# Recognizing a LuxR family regulator with a helical minibinder

A surface that mixes exposed hydrocarbon with charge poses a double problem: a binder must cover the nonpolar side chains without stranding the polar groups between them. The site considered here, on a two-component LuxR family transcriptional regulator from Sphingomonadaceae, set leucines and isoleucines among serines, arginines and stretches of loop backbone.

Target sequence: MTETRSIAVVAERHIFYNAGLAAMLRREVGFAKVIRVHDYGSLAKILSTEFSVDFLALDFDLPGSSGLATIRELHEKQPAMRMAVFSDRTDLREVLSIISAGAHGFIPKQIGNGAELLKALQTVEEDGIFVPAELLERQRPQGDENEDEETINLEALSGLTDREQQVIRLLLAGHTNKVIARELGISPSTVKVHVHAAFRTLGVHSRLAALAALRVTRRTGTEA

Starting minibinder, 82 residues: MSNEEILKKLEKKLVEELKKSAESGNVDSAKEFLAFVRKLLREALEKGESDKYLRRMGRIIVFGNAVIAGDMSPEEVEKYLN

Folding the sequences together gives this model.
Amino acid sequence: MTETRSIAVVAERHIFYNAGLAAMLRREVGFAKVIRVHDYGSLAKILSTEFSVDFLALDFDLPGSSGLATIRELHEKQPAMRMAVFSDRTDLREVLSIISAGAHGFIPKQIGNGAELLKALQTVEEDGIFVPAELLERQRPQGDENEDEETINLEALSGLTDREQQVIRLLLAGHTNKVIARELGISPSTVKVHVHAAFRTLGVHSRLAALAALRVTRRTGTEA
Amino acid sequence: MSNEEILKKLEKKLVEELKKSAESGNVDSAKEFLAFVRKLLREALEKGESDKYLRRMGRIIVFGNAVIAGDMSPEEVEKYLN
Repeated sequence: MTETRSIAVVAERHIFYNAGLAAMLRREVGFAKVIRVHDYGSLAKILSTEFSVDFLALDFDLPGSSGLATIRELHEKQPAMRMAVFSDRTDLREVLSIISAGAHGFIPKQIGNGAELLKALQTVEEDGIFVPAELLERQRPQGDENEDEETINLEALSGLTDREQQVIRLLLAGHTNKVIARELGISPSTVKVHVHAAFRTLGVHSRLAALAALRVTRRTGTEA
Repeated sequence: MSNEEILKKLEKKLVEELKKSAESGNVDSAKEFLAFVRKLLREALEKGESDKYLRRMGRIIVFGNAVIAGDMSPEEVEKYLN
């Protein structure tokens, strides 16, 4: 059962990034109203005025806030409000601390793909959790270079056509259907068909489930 | 009790709560369980537990919320956590 989402707040100090997030929430995600604030005092005031705020896009370093303590307090006081936290932090422990405090999503500010940003916001809006997959799947001392990004579950891929494999790899890398279509020389509609077919073969219904099914884990099956 | 045993019990409880939530249409018990796991994760972070342990606890929270949001089924989570 999904609640209707009507009011969002963007709490971000950078004027242009704040405006861009607000526009995306209003126009692409579909919130009826998006309120913009640039510091914690203003955020606290909005939340105290009995607005039924359904979604918060929060800068982790919002002026006047206290990091994890602020996230924890907001979650405790408004547990139904979905919270997407924006930060450039890449450390596993810091990201997990943000999630453990009550955030529904951790979104890197340097996320360089508007389609991926939109999907992250939509995931959080629908009560899902967004965390960059590399933070959950492959944290190693030298996680910058590894074959794990290339060693997708080969048995899961064997049921896909060559085209479906190409599409899925690009999709998991965060590319939009438009970019995938350009890379492969096919139409965006054809990309969508391949994505649906691949999801059907993989037995999954979402990008998150596809990431989970295809991550590099135990190359030889699950019998231990 | 070892960390692996703790993780397996938490993963099993997650699937149980998610299946119960799906059958009843009531997510409150699942949300309370996830709040408990978030507390355990905070304690594990403070204690300096391994990255592997922390990652698996974080996954419990992420998958639990994904099912509550309708983005995954309890069966998909069970299959993955197997």

All structures and binding effects described here were computed, and none was measured.

In the starting model, the binder's second helix lay against the target helix bearing Arg93, Leu96 and Ser100, while its third helix reached toward target loop residues Ile129 and Leu136. Each variant made one substitution in the baseline, the best design up to that point.

## D71F

If tested, D71F should come out ahead of the starting design, according to the prediction. Asp71, in a binder loop, had hydrogen-bonded through its backbone to target Ser206. The binder repositioned, and Phe71 rested against target Thr123, while binder Leu45 gained contact with target Leu96. A nonpolar side chain probably suited this spot better than a carboxylate, which is costly to remove from water. D71F was carried forward.

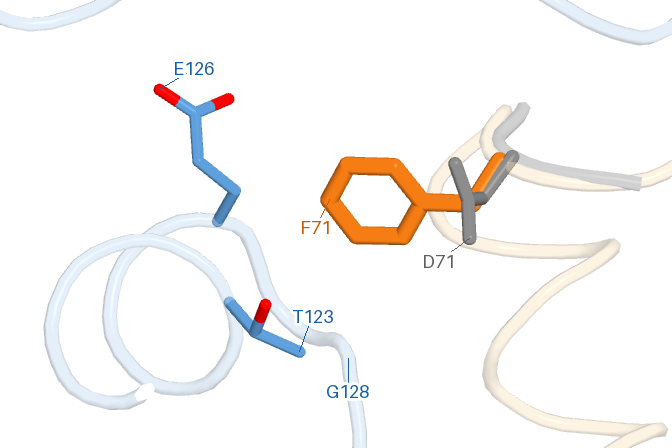
D71F near target Thr123, Glu126 and Gly128, with the old side chain gray, the new one orange and target residues blue. Dashes in these pictures mark polar contacts in a single prediction; the discussion ignores those that don't recur across predictions.

## R42F

With R42F, the binder was expected to bind about as tightly as before. Arg42, on its second helix, had stood close to the like charge of target Arg72. Phenylalanine removed that pairing but only grazed target Arg72 and Ser100, suggesting that relief of repulsion was insufficient by itself. The baseline was unchanged.

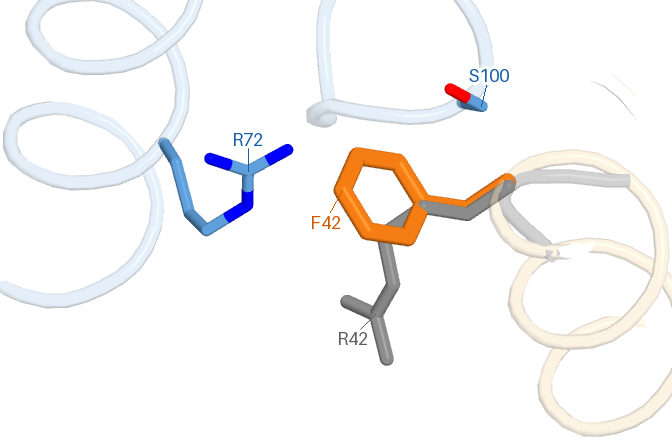
R42F beside target Arg72 and Ser100.

## I61Y

Swapped into the baseline, I61Y improved predicted binding. Ile61, on the binder's third helix, had scarcely reached target Ile99 and Ile129, whereas tyrosine lay against both. Its longer, broader side chain plausibly covered hydrocarbon that isoleucine had left exposed. The substitution was kept.

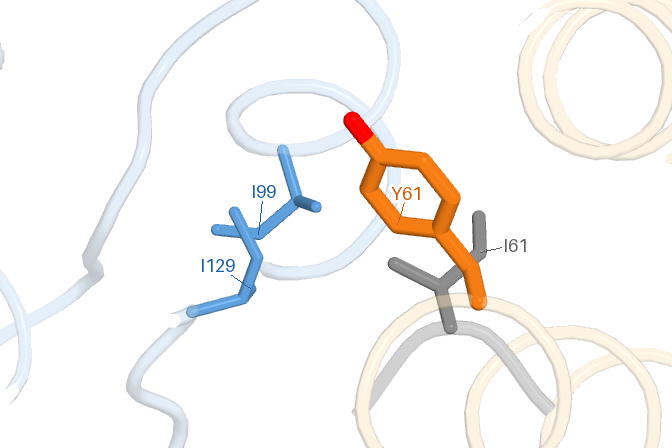
I61Y with target Ile99 and Ile129.

## R38S

In a test, R38S would be expected to fall behind the baseline. Arg38, on the binder's second helix, had both leaned against target Ser100 and hydrogen-bonded to its backbone. Serine preserved a hydrogen bond but lost the packing, and the binder moved. The short side chain apparently could not replace arginine's contact surface, and Arg38 stayed.

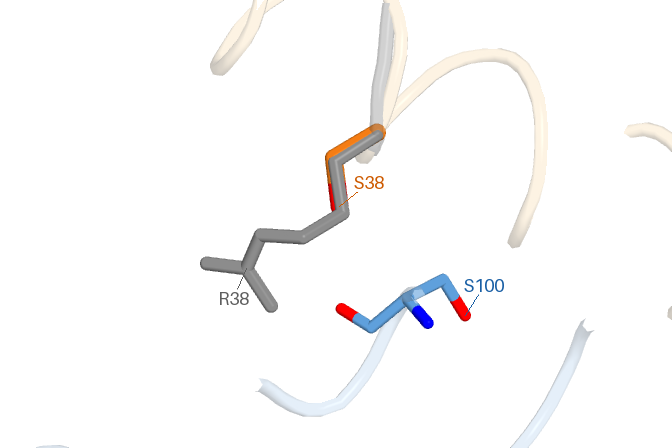
R38S beside target Ser100.

## L45I

With L45I, predicted affinity remained about the same. Leu45, on the binder's second helix, had touched target Arg93, Leu96 and Ser97; its isomer retained the latter two. Branching nearer the backbone seemed tolerable while the nonpolar contact with Leu96 survived. The substitution was not adopted.

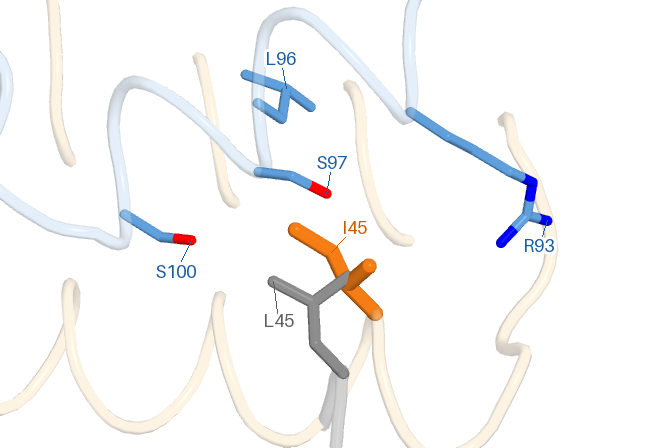
L45I with target Arg93, Leu96, Ser97 and Ser100.

## D51Q

Introduced into the baseline, D51Q impaired modelled binding. Asp51, early in the binder's third helix, had formed a salt bridge with target Arg93. Glutamine maintained the neighboring contact with target Leu92, but its neutral amide could not supply an ion pair, and the binder settled differently. The lost charge pairing was the likely cost, and Asp51 was retained.

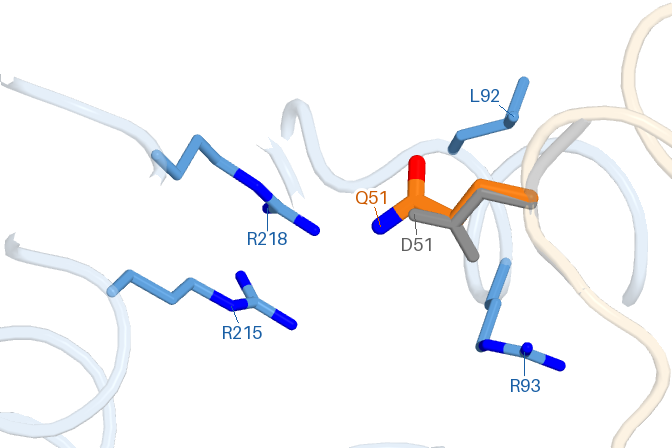
D51Q with target Leu92, Arg93, Arg215 and Arg218.

## R38Y

Were R38Y tested, it would be predicted to trail the baseline. Tyrosine reproduced arginine's contacts with target Ser100 and added a hydrogen bond to the backbone of target Ile99. Along the same binder helix, however, Leu41 lost target Ser100 and Leu45 lost target Arg93. Accommodating the rigid ring may have cost more than the added bond returned, and the variant was set aside.

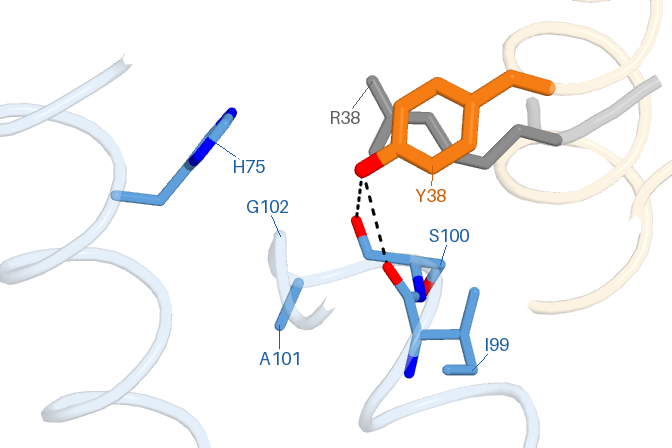
R38Y among target His75, Ile99, Ser100 and Gly102.

## L41Y

With L41Y, the binder was expected to bind far less tightly. Leu41, on its second helix, had nestled against target Leu96 and Ser100. The variant could not be placed reliably on the target, so its contacts were unknown. One possible reading was that a space fitted to leucine could accept neither a larger ring nor its hydroxyl. Leu41 remained.

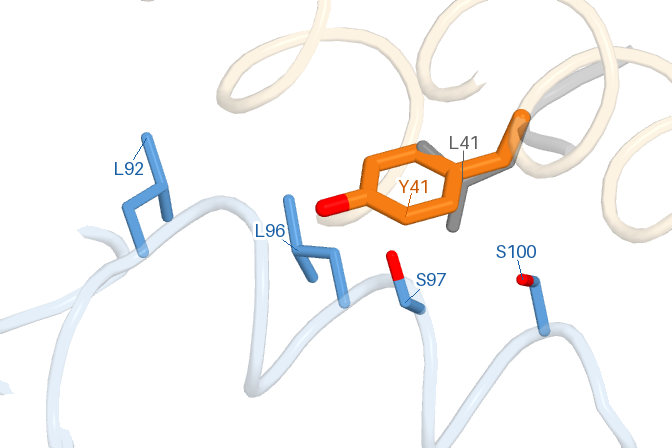
L41Y overlaid on the earlier pose, with target Leu92, Leu96, Ser97 and Ser100.

## L54Q

Placed in the baseline, L54Q severely weakened predicted binding. Leu54, on the binder's third helix, had lain against target Arg93, whose side chain offers a hydrocarbon stem as well as a charge. No trustworthy arrangement emerged for the variant. A polar amide may have disrupted that packing or the binder's own core, and leucine was kept.

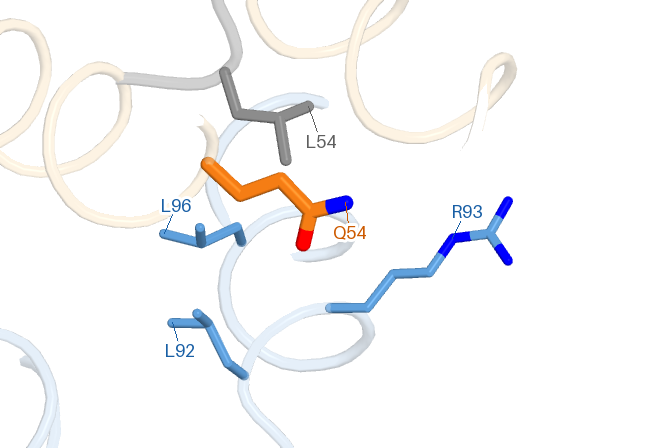
L54Q with target Leu92, Arg93 and Leu96.

## L45M

If tested, L45M should finish behind the baseline, the calculation indicated. Methionine held on to target Ser97 but gave up leucine's contacts with target Arg93 and Leu96. Since isoleucine had lost Arg93 without evident penalty, the comparison pointed to Leu96 as the more important partner, better served by a branched side chain. Leu45 stayed.

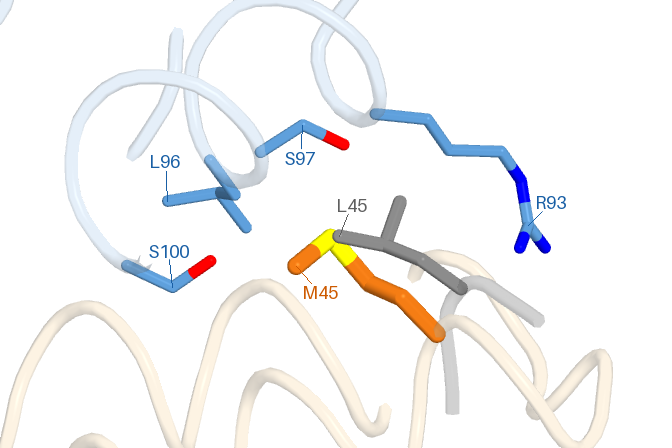
L45M with target Arg93, Leu96, Ser97 and Ser100.

## R55Y

With R55Y, the expected binding was weaker. Arg55, on the binder's third helix, had hydrogen-bonded to the backbone of target Leu135 and touched Leu136 and Glu137. Tyrosine lost that bond, formed another with Glu137 and reached target Arg140 and Pro141. As the binder moved, its Arg38 lost a hydrogen bond to target Ser100 and its Val62 left target Ile129. The new contacts apparently did not repay these losses, and the substitution was dropped.

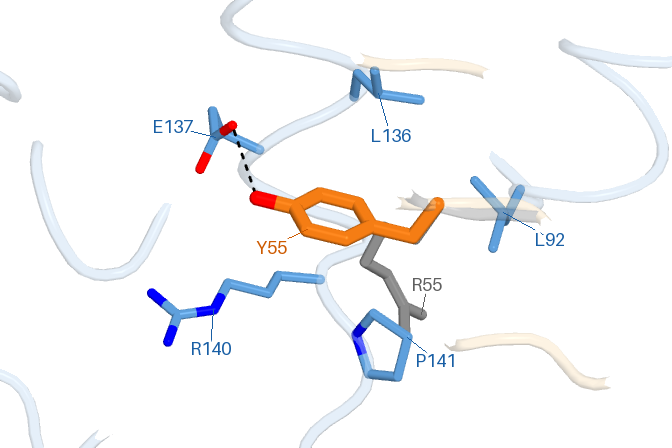
R55Y with target Leu136, Glu137, Arg140 and Pro141.

## R55L

Swapped into the baseline, R55L reduced computed affinity. In an altered pose, leucine met target Leu92 and Leu135, but its side chain had no donor for the Leu135 backbone. Both replacements of binder Arg55 had thus sacrificed the same hydrogen bond, suggesting that a long donor mattered here. Arginine was retained.

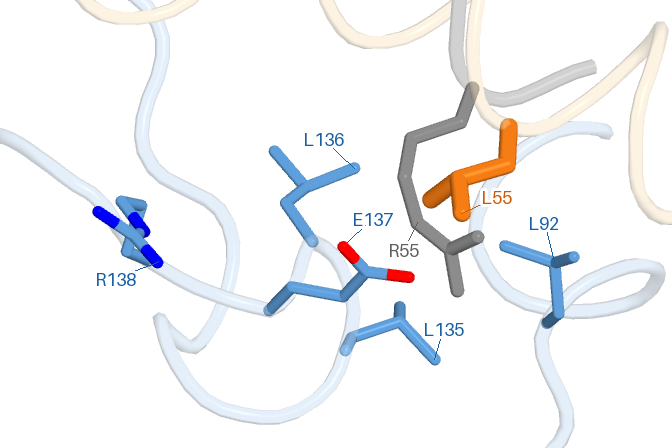
R55L with target Leu92, Leu135, Leu136 and Glu137.

## R38F

A test of R38F would be expected to place it behind the baseline. Phenylalanine still touched target Ser100 but lacked arginine's hydrogen bond, and binder Leu41 and Leu45 again lost contacts. The resemblance to tyrosine suggested that a ring here disturbed the seating of the second helix. The baseline stood.

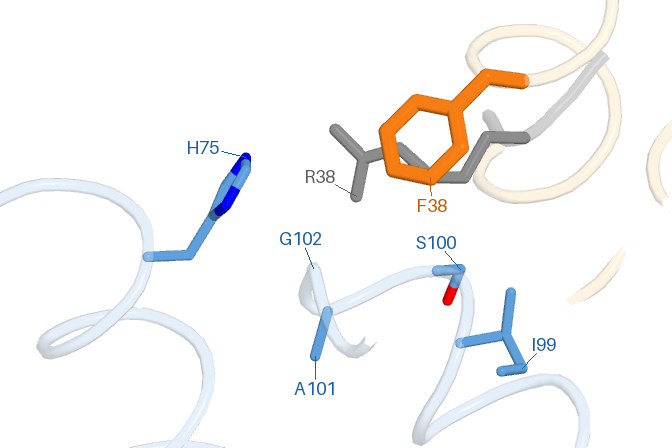
R38F among target His75, Ile99, Ser100 and Gly102.

## R42W

With R42W, the binder was expected to bind more tightly. The pose adjusted, and tryptophan lay against target Arg72 and Ser100, replacing the encounter between two positive charges. Phenylalanine had also removed the charge without benefit, so the gain probably depended on the larger indole, whose electron-rich face suits an arginine neighbor. R42W joined the baseline.

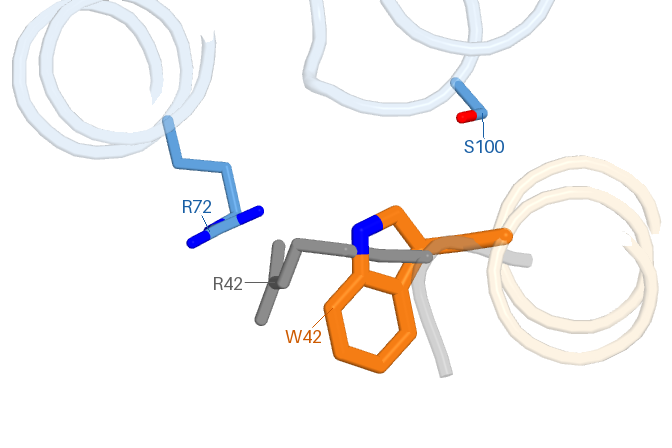
R42W beside target Arg72 and Ser100.

## N82S

Introduced into the baseline, N82S left predicted binding essentially unaltered. Asn82, the binder's last residue, had made a backbone hydrogen bond to target Arg138, whereas serine found no lasting partner. Chain ends are often mobile, which may explain why the bond counted for little. The substitution was not kept.

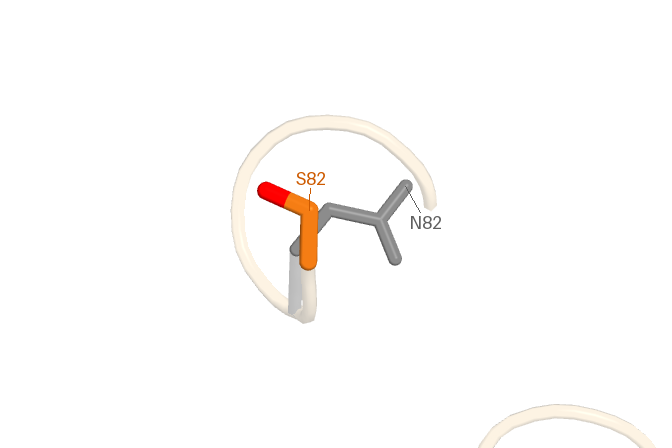
N82S, with no target residue near enough to be drawn.

## R38S alongside Trp42

If tested in the baseline containing Trp42, R38S would be predicted to fall far behind. Serine again hydrogen-bonded to the backbone of target Ser100 but lost arginine's packing, which now included target Gly102. That broader contact might account for the heavier penalty, although the link was uncertain. Binder Arg38 stayed.

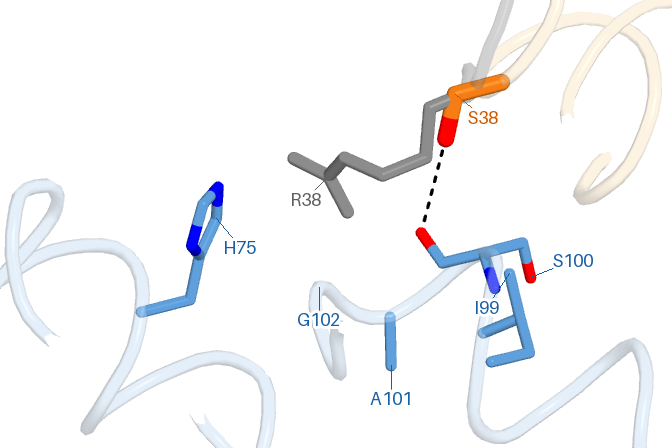
R38S among target His75, Ile99, Ser100 and Gly102.

## A66N

With A66N, tighter binding was predicted. Ala66, on the binder's third helix, had made no persistent contact. Asparagine reached target Ile129, resting against it and hydrogen-bonding to its backbone, while binder Val27 gained contact with target Ser206. Loops often leave peptide groups available, and the short amide seemed well placed to satisfy one. A66N was carried forward.

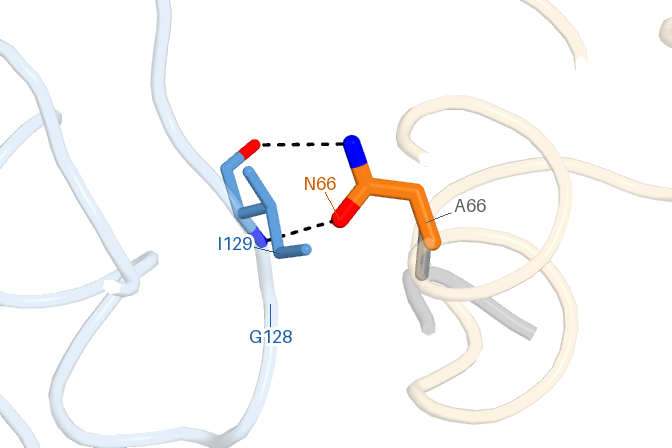
A66N beside target Gly128 and Ile129.

## F71L

Swapped into the baseline, F71L made no appreciable difference to modelled binding. Binder Phe71 by then touched target Thr123, Glu126, Gly128, Thr176 and Arg207. Leucine kept only Thr123 and Glu126 as the binder moved, and binder Val27 parted from target Ser206. The earlier benefit at this position therefore seemed to reflect replacing aspartate with hydrocarbon more than any need for a ring. Phe71 remained.

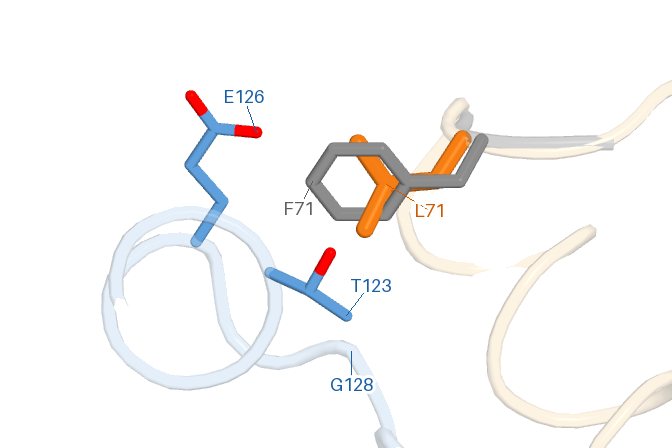
F71L near target Thr123, Glu126 and Gly128.

## The resulting design

The best design combined D71F, I61Y, R42W and A66N, and was predicted to bind far better than the starting minibinder, with a confidently modelled interface.

Final sequence: MSNEEILKKLEKKLVEELKKSAESGNVDSAKEFLAFVRKLLWEALEKGESDKYLRRMGRIYVFGNNVIAGFMSPEEVEKYLN

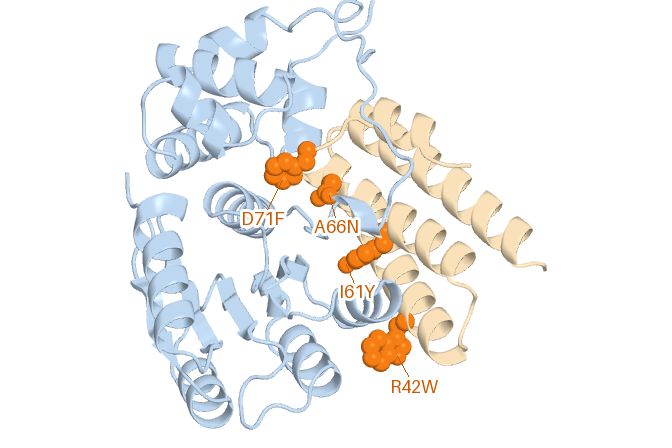
The final complex, with the target pale blue, the binder pale orange and the side chains changed from the start as orange spheres.

## What the target asked of a binder

Along the target helix bearing Arg93, Leu96 and Ser100, the predictions favored branched hydrocarbon: leucine at binder positions 41 and 54, and leucine or isoleucine at 45. Around these, they favored binder Asp51 paired with target Arg93, and binder Arg38 and Arg55 reaching the backbones of target Ser100 and Leu135.

Predicted gains came from binder Trp42 against target Arg72, binder Tyr61 across target Ile99 and Ile129, binder Asn66 at the Ile129 backbone, and a nonpolar residue at binder position 71, where leucine served about as well as phenylalanine.

The predictions most strongly disfavored tyrosine at binder position 41, glutamine at 54 and, once Trp42 was present, serine at 38. They also argued against rings at 38, methionine at 45, a neutral amide at 51, and tyrosine or leucine at 55. A new contact was a poor trade when it loosened the leucine packing or displaced one of the charged anchors.